# Editing an antibody against a Ferrovibrio heavy metal-associated domain

The target is a heavy metal-associated domain-containing protein from Ferrovibrio sp.: MLRIFVQNMTCGGCEKKIREGLSGIAGVEGVTVDRSQKRVHVVGPATEEEVIEIIKALGFSAEVLPARGSD

The starting antibody Fv, numbered sequentially along each chain: VH: EVQLLESGGGLVQPGGSLRLSCAASGFDFRYYDMSWVRQAPGKGLEWVSAISGKEGKTYYADSVKGRFTISRDNSKNTLYLQMNSLRAEDTAVYYCAKVNGRLKAFDFWGQGTLVTVSS VL: DIVMTQSPDSLAVSLGERATINCKSSQSLVSDILDVNLLAWYQQKPGQPPKLLIYWASNRASGVPDRFSGSGSGTDFTLTISSLQAEDVAVYYCQQGYGIPFTFGQGTKVEIK

Predicted starting complex, target first:
């Protein structure tokens, strides 16, 4: 699971754009967005590089968060 | 390290057939849509066909529909183009291209294989 | 089919000078969901396959030098090479990804003056 902090994800429209943008990436099997914590979780074999590139291309910041032990 | 290598081009008479192959490596082939794009000598690029990674759905330019068949073998990481009823206007370099479905663009291309259709 | 028209067909530019290539589509290329323009630019050097330079009208692909930039929206797009280098001699193509069949402009040949 890839966990990403998106500092400027501040509205419902932002959340929708990120969810839709990431769902079209090859190898993405699931996207969970928590706007209150500004976090995005991506499930599947999609590469971190491609996910980060798309978030940035949509106009958002992206910071990869470390995995937690019970993720 | 994405690599695409086409083969199977050559000289063929009008009405003949050829089968092109494209060996893929450096990515998980089964997740990505693939495409053939051709370029007649001294001319521009023309999209020919695409096949989806998940469902194996196929798409064709009108100029080749009914004559060409795109297929893939995910166990061999190989894309194919069966070309039947070839015409002089099919003469081109045929490129295998990886589709980035999110970008709607071709992010990696092979070196191409030449098909010449001549009497 | 969406018709893609480039201008000029060819141009000659001195080393270090700006090259500008225009591309016009017969309809809007704006994605309804993402609000991005589904337009790509490719570079094809002599004897080589095309290489993706720009996607979504203005985003540089990985490894593409900063001197390449894309702009425009809707139906009118521009590729700019801010300071032409010798290795930039190539034919440049725009391509729409909005609809099938995917279509390309006719190409613009860039030469050193």
């Amino acid at each position: 699971m890839l966990r990403i902090f998106v500092q400027n994800m501040t509205c419902g429209g932002c959340e929708k754009k990120i969810r839709e943008g990431l769902s079209g990436i090859a190898g993405v099997e699931g996207v969970t967005v928590d706007r209150s914590q500004k976090r995005v979780h991506v499930v599947g074999p999609a590469t971190e590089e491609e996910v980060i590139e798309i978030i940035k291309a949509l106009g958002f910041s992206a910071e990869v968060l470390p995995a937690r032990g019970s993720d | 390290e994405v690599q695409l290598l086409e083969s199977g081009g050559g000289l063929v008479q009008p009405g003949g057939s050829l089968r092109l192959s494209c060996a893929a490596s450096g990515f998980d082939f089964r997740y990505y849509d693939m495409s053939w794009v051709r370029q007649a000598p001294g001319k521009g690029l023309e999209w020919v066909s695409a096949i989806s990674g998940k469902e194996g759905k196929t798409y064709y330019a009108d100029s080749v529909k009914g004559r060409f068949t795109i297929s893939r073998d995910n166990s061999k990481n190989t894309l194919y183009l069966q070309m039947n009823s070839l015409r002089a206007e099919d003469t081109a370099v045929y490129y295998c291209a990886k589709v980035n479905g999110r970008l709607k663009a071709f992010d990696f291309w092979g070196q191409g294989t030449l098909v010449t259709v001549s009497s | 089919d969406i018709v893609m028209t480039q201008s000029p067909d060819s141009l000659a530019v001195s080393l270090g000078e700006r090259a500008t290539i225009n591309c016009k589509s017969s309809q809007s290329l704006v994605s309804d969901i993402l609000d991005v323009n589904l337009l790509a630019w490719y570079q094809q050097k002599p004897g080589q396959p095309p290489k993706l330079l720009i996607y979504w009208a203005s985003n540089r692909a990985s490894g593409v030098p900063d001197r390449f930039s894309g702009s425009g929206s809707g139906t009118d797009f521009t590729l700019t090479i801010s300071s032409l280098q010798a290795e930039d001699v190539a034919v440049y193509y725009c391509q729409q990804g909005y609809g099938i069949p995917f279509t390309f402009g006719q190409g613009t040949k860039v030469e050193i003056k």

All structures here, and all verdicts on whether an edit helps binding, are computed rather than measured.

Design 1. With heavy Y31L in place, the binder is predicted to bind better. In CDR-H1, Tyr31 rests against the target's loop residues Gly27 and Pro45, and leucine keeps both contacts. A compact hydrophobic side chain may suit this nonpolar patch, though the contacts alone don't explain the gain. This becomes the working design.

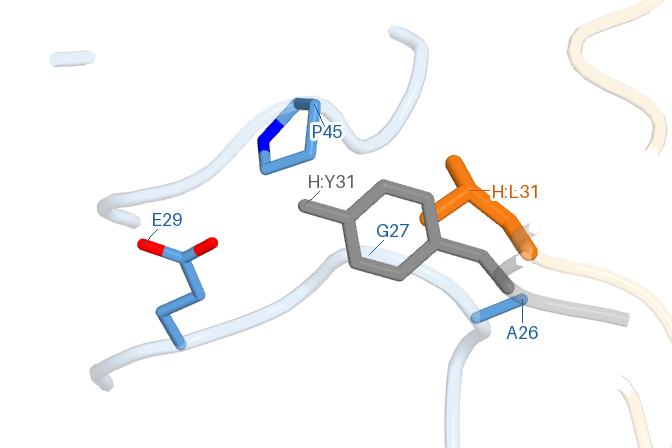
Heavy Y31L near target Ala26, Gly27, Glu29 and Pro45, with the old side chain gray, the new one orange and the target blue. Each close-up shows one of several predicted models, with close polar atoms joined by dashes; the description keeps to bonds found in a majority of the models.

Design 2. The heavy K104P mutant looks like a big step backward in the prediction. Neither lysine nor proline makes steady target contact from this CDR-H3 position, but nearby heavy Arg102 loses its packing on target Ile54. Proline restricts the backbone, so it may distort the loop that presents Arg102.

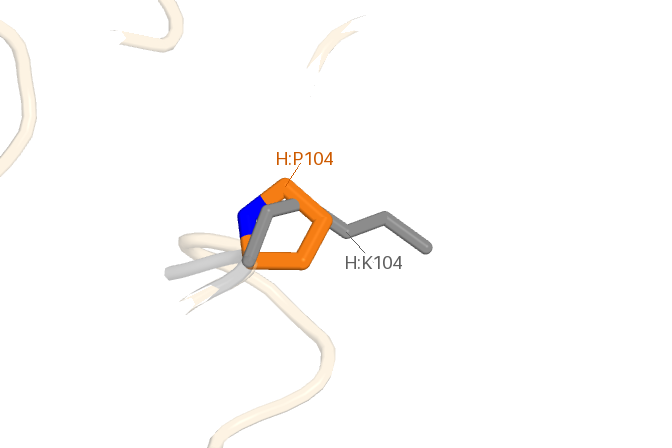
Heavy K104P, with no target residue close enough to draw.

Design 3. Carrying light W56L, the binder is expected to bind far worse than the working design. Trp56 in CDR-L2 covers Ile54, Ala57 and Leu58, a hydrophobic patch on a target helix. With leucine, the complex has no reliable modelled arrangement. Hydrophobicity alone seems insufficient here without the broad ring.

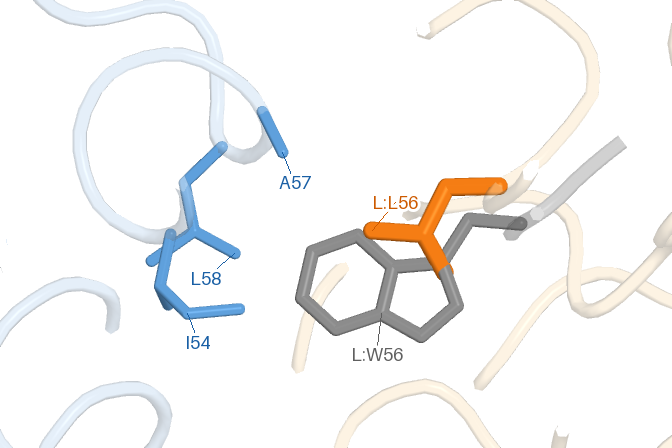
Light W56L beside target Ile54, Ala57 and Leu58.

Design 4. Consider heavy N100S, which sharply weakens predicted binding. Asn100 in CDR-H3 hydrogen-bonds to target Glu50, while serine, probably too short to reach, holds no lasting contact. Heavy Arg102 also loses its hydrogen bond to the backbone of target Glu20.

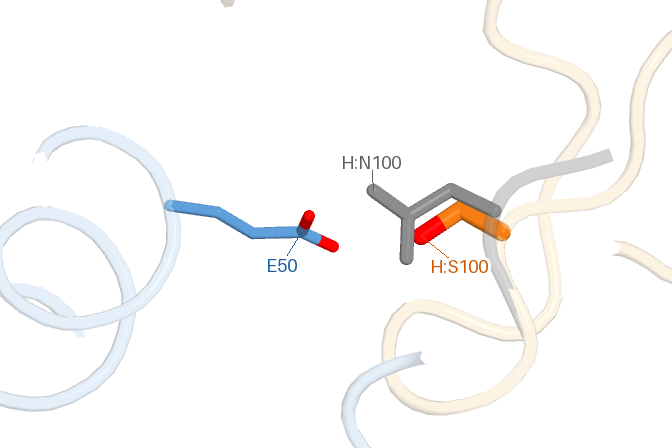
Heavy N100S beside target Glu50.

Design 5. If we introduce heavy R102N, we see much looser predicted binding. Arg102 in CDR-H3 hydrogen-bonds to the target's Glu20 backbone and lies across Gly21, Gly24, Ile25 and Ile54. Asparagine bonds to the Gly21 backbone instead and otherwise touches only Gly24. Light Ile33 picks up target Lys16, but that apparently cannot make up for arginine's long reach.

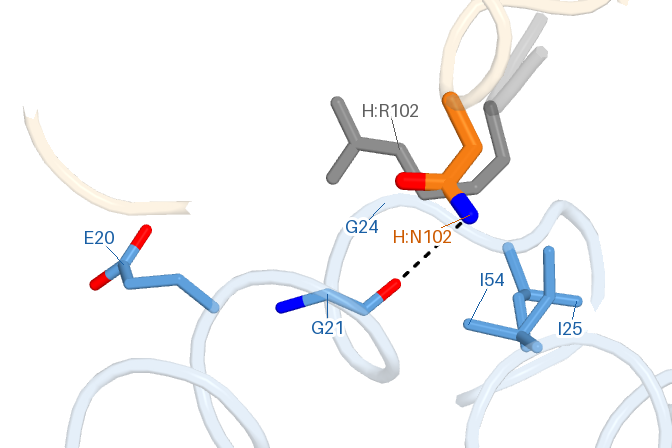
Heavy R102N among target Glu20, Gly21, Gly24, Ile25 and Ile54.

Design 6. With light S31Y, the binder is modelled as binding better. Ser31 in CDR-L1 has no steady hold on the target, whereas tyrosine hydrogen-bonds to Glu20, and light Leu34 gains packing on target Lys17. The longer side chain seems to bring a hydroxyl within range of the glutamate. The edit joins heavy Y31L in the working design.

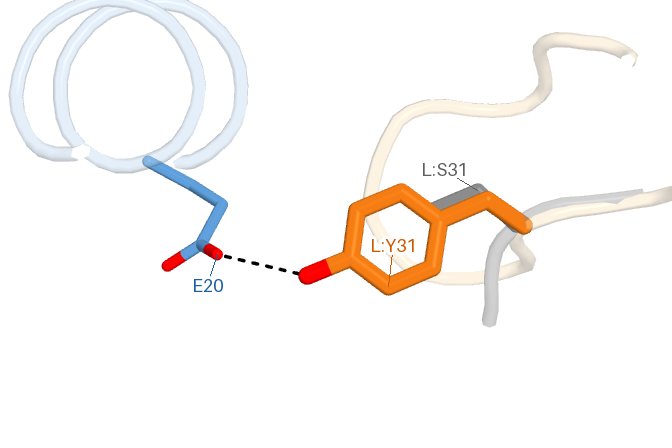
Light S31Y beside target Glu20.

Design 7. Heavy L103M looks like a serious setback for predicted binding. Leu103 in CDR-H3 only grazes target Ile54, yet with methionine the binder cannot be placed confidently. So slight a contact doesn't explain the loss. Perhaps the branched leucine supports the loop in a way that flexible methionine cannot.

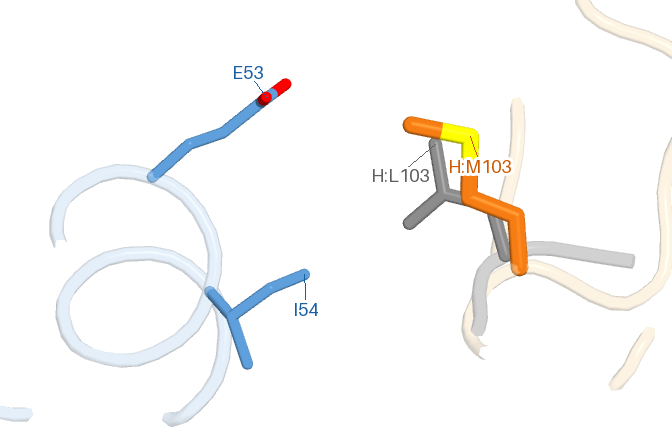
Heavy L103M near target Glu53 and Ile54.

Design 8. Carrying light V36A, the binder falls far below the working design in predicted binding. Val36 in CDR-L1 just brushes target Leu58, and the alanine variant yields no dependable pose. Again the direct contact says little, but trimming valine may leave a gap in the packing around the loop.

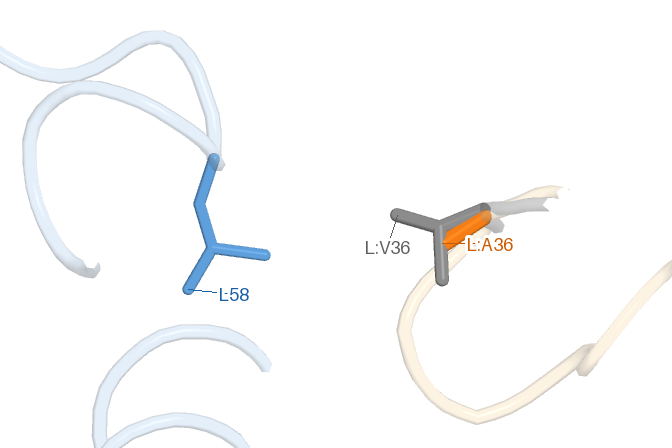
Light V36A, laid onto the earlier design's pose, beside target Leu58.

Design 9. Consider heavy L31P, which is computed to worsen binding. Leucine packs against target Gly27 and Pro45, while proline keeps Gly27 and trades Pro45 for Ala26. Its ring is nonpolar but folds back onto the backbone, which probably costs it the reach to Pro45.

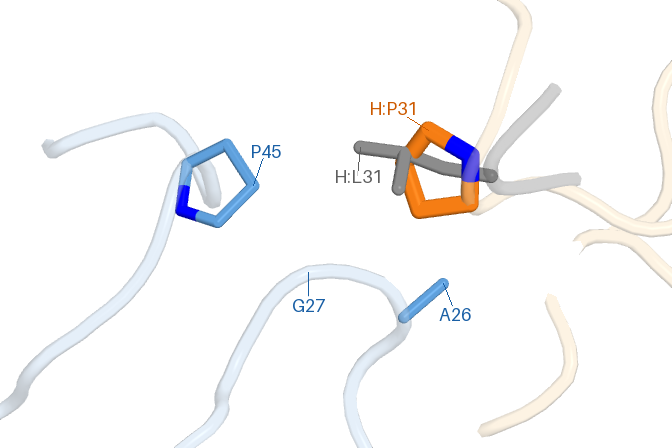
Heavy L31P near target Ala26, Gly27 and Pro45.

Design 10. If we introduce light Y31R, predicted binding drops steeply. Tyrosine hydrogen-bonds to target Glu20, and although arginine could in principle pair with that acid, no convincing complex emerges. Since tyrosine also beats serine here, a rigid ring that positions the hydrogen-bond donor may matter more than charge.

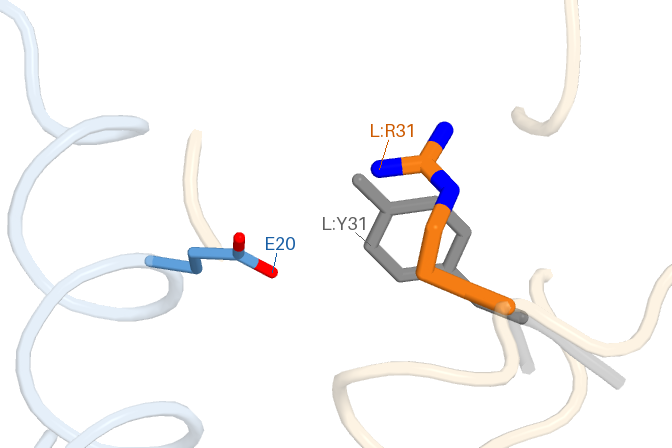
Light Y31R beside target Glu20.

Design 11. With heavy L31N in place, the binder is expected to bind much worse. Leucine's packing on target Gly27 and Pro45 gives way to faint contact with Ala26 and Pro45. Neighbouring heavy Tyr32 also loses a hydrogen bond to target Glu50 that it makes in the working design. Asparagine is close to leucine in size, so its polarity is the likely problem.

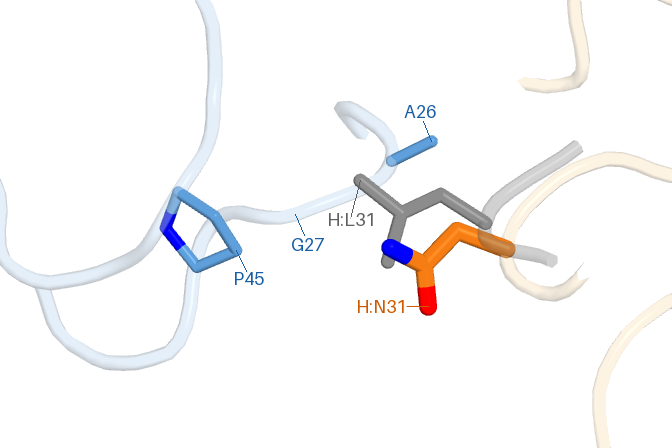
Heavy L31N near target Ala26, Gly27 and Pro45.

Design 12. The light N59D mutant looks far weaker in the model. Asn59 in CDR-L2 sits against target Ala57, and with aspartate the binder's position becomes uncertain. The shapes are nearly identical, which points to the added negative charge, plausibly unwelcome on a helix carrying Glu50 and Glu53.

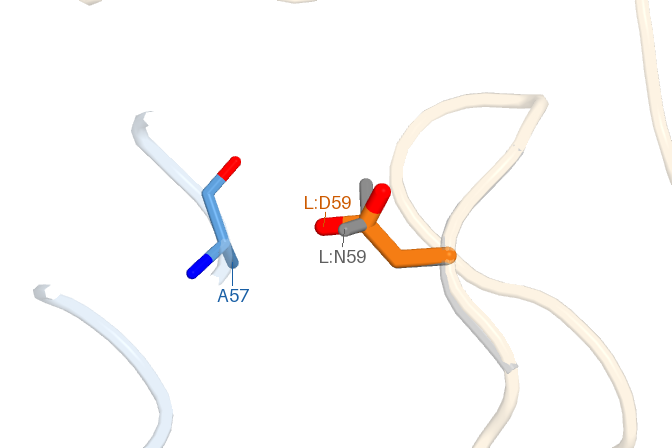
Light N59D, laid onto the earlier design's pose, beside target Ala57.

Design 13. Carrying light Y55A, the binder is predicted to bind far worse than the working design. Tyr55 is a framework residue, yet it hydrogen-bonds to target Glu53 and packs against both Glu53 and Ala57. Alanine has neither the ring nor the hydroxyl, and no trustworthy pose is found. The edit cannot tell us which feature matters more.

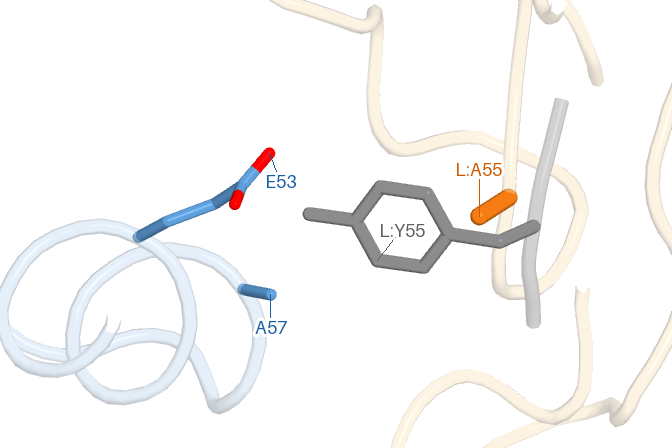
Light Y55A beside target Glu53 and Ala57.

Design 14. Consider heavy Y32D, which lowers computed binding. Tyr32 in CDR-H1 leans on target Ala26 and hydrogen-bonds to Glu50. Aspartate keeps only a glancing contact with Ala26. It is shorter and negatively charged, so it is probably a poor partner for the glutamate.

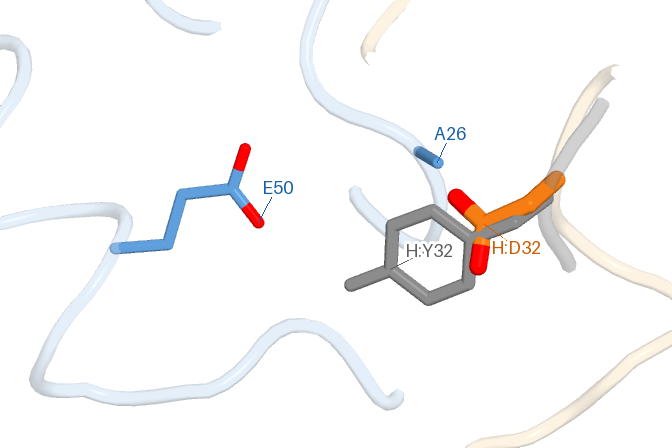
Heavy Y32D beside target Ala26 and Glu50.

Design 15. If we introduce heavy N100R, we see tighter predicted binding. Where asparagine offers a hydrogen bond to target Glu50, arginine packs against Glu50 and forms salt bridges with both Glu50 and Glu53. Heavy Arg102 also gains a salt bridge to target Glu20. Together with the serine result, this suggests that length and positive charge suit this acidic spot. The edit is added to the working design.

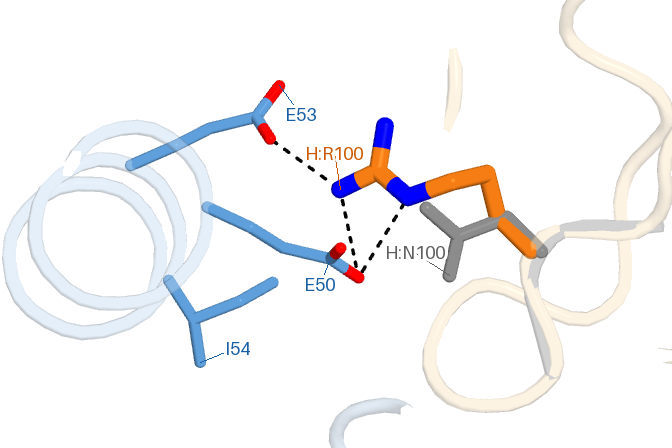
Heavy N100R near target Glu50, Glu53 and Ile54.

Design 16. With heavy L103I, the binder is expected to bind about the same. Isoleucine, like leucine, only skims target Ile54. Heavy Arg102 loses its salt bridge to target Glu20, with no clear cost overall. Given the methionine result, this position may prefer a branched hydrophobic side chain. The working design keeps leucine.

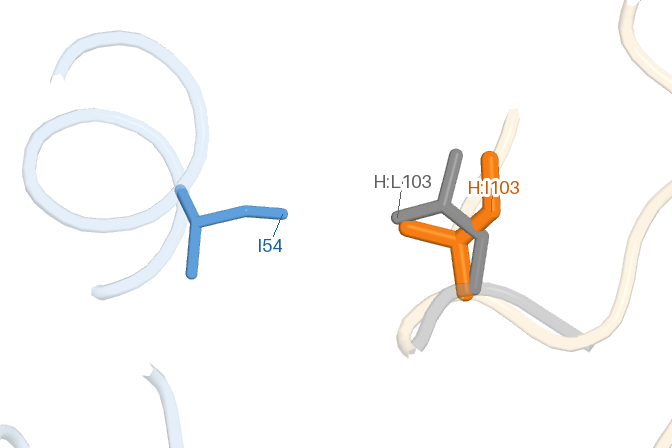
Heavy L103I beside target Ile54.

Design 17. The light G99S mutant looks like a wash in the prediction. Neither glycine nor serine at this CDR-L3 position stays in touch with the target, so the small addition presumably has little to affect. Glycine stays.

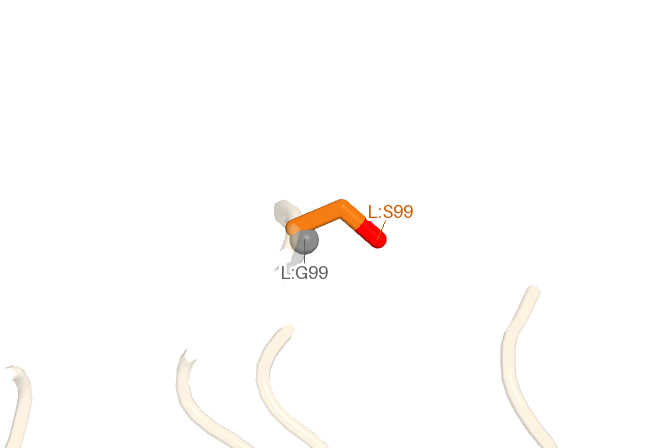
Light G99S, with no target residue near enough to show.

The best design overall carries heavy Y31L + light S31Y + heavy N100R. It has a confidently modelled interface and is predicted to bind far better than the starting antibody.

Its sequence: VH: EVQLLESGGGLVQPGGSLRLSCAASGFDFRLYDMSWVRQAPGKGLEWVSAISGKEGKTYYADSVKGRFTISRDNSKNTLYLQMNSLRAEDTAVYYCAKVRGRLKAFDFWGQGTLVTVSS VL: DIVMTQSPDSLAVSLGERATINCKSSQSLVYDILDVNLLAWYQQKPGQPPKLLIYWASNRASGVPDRFSGSGSGTDFTLTISSLQAEDVAVYYCQQGYGIPFTFGQGTKVEIK

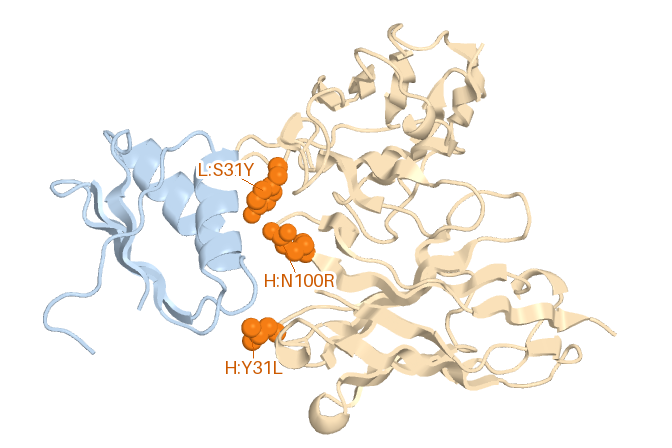
The whole final complex, with the target pale blue, the binder pale orange and the side chains that differ from the start as orange spheres.

So what does this target want? The predictions favor long side chains that can donate hydrogen bonds to its three interface glutamates. Heavy Arg100 pairs with Glu50 and Glu53, while heavy Arg102 engages Glu20 and stretches over the surface from Gly21 to Ile54. Tyrosines complete the network, with light Tyr31 on Glu20, heavy Tyr32 on Glu50 and light Tyr55 on Glu53.

For the nonpolar surfaces, the predictions favor a broad aromatic at light 56 over target Ile54, Ala57 and Leu58, and leucine at heavy 31 against target Gly27 and Pro45. Light Ile33 and Leu34 add packing around target Glu20, though neither was varied. Light Val36 and a branched residue at heavy 103 appear to matter despite their marginal contacts.

The models argue against shrinking the main contact residues, and against aspartate at heavy 32 or light 59. They also disfavor proline at heavy 31 or 104, and asparagine at heavy 31. Positive charge is no universal answer to this acidic surface: arginine is predicted to help at heavy 100 but to hurt badly at light 31.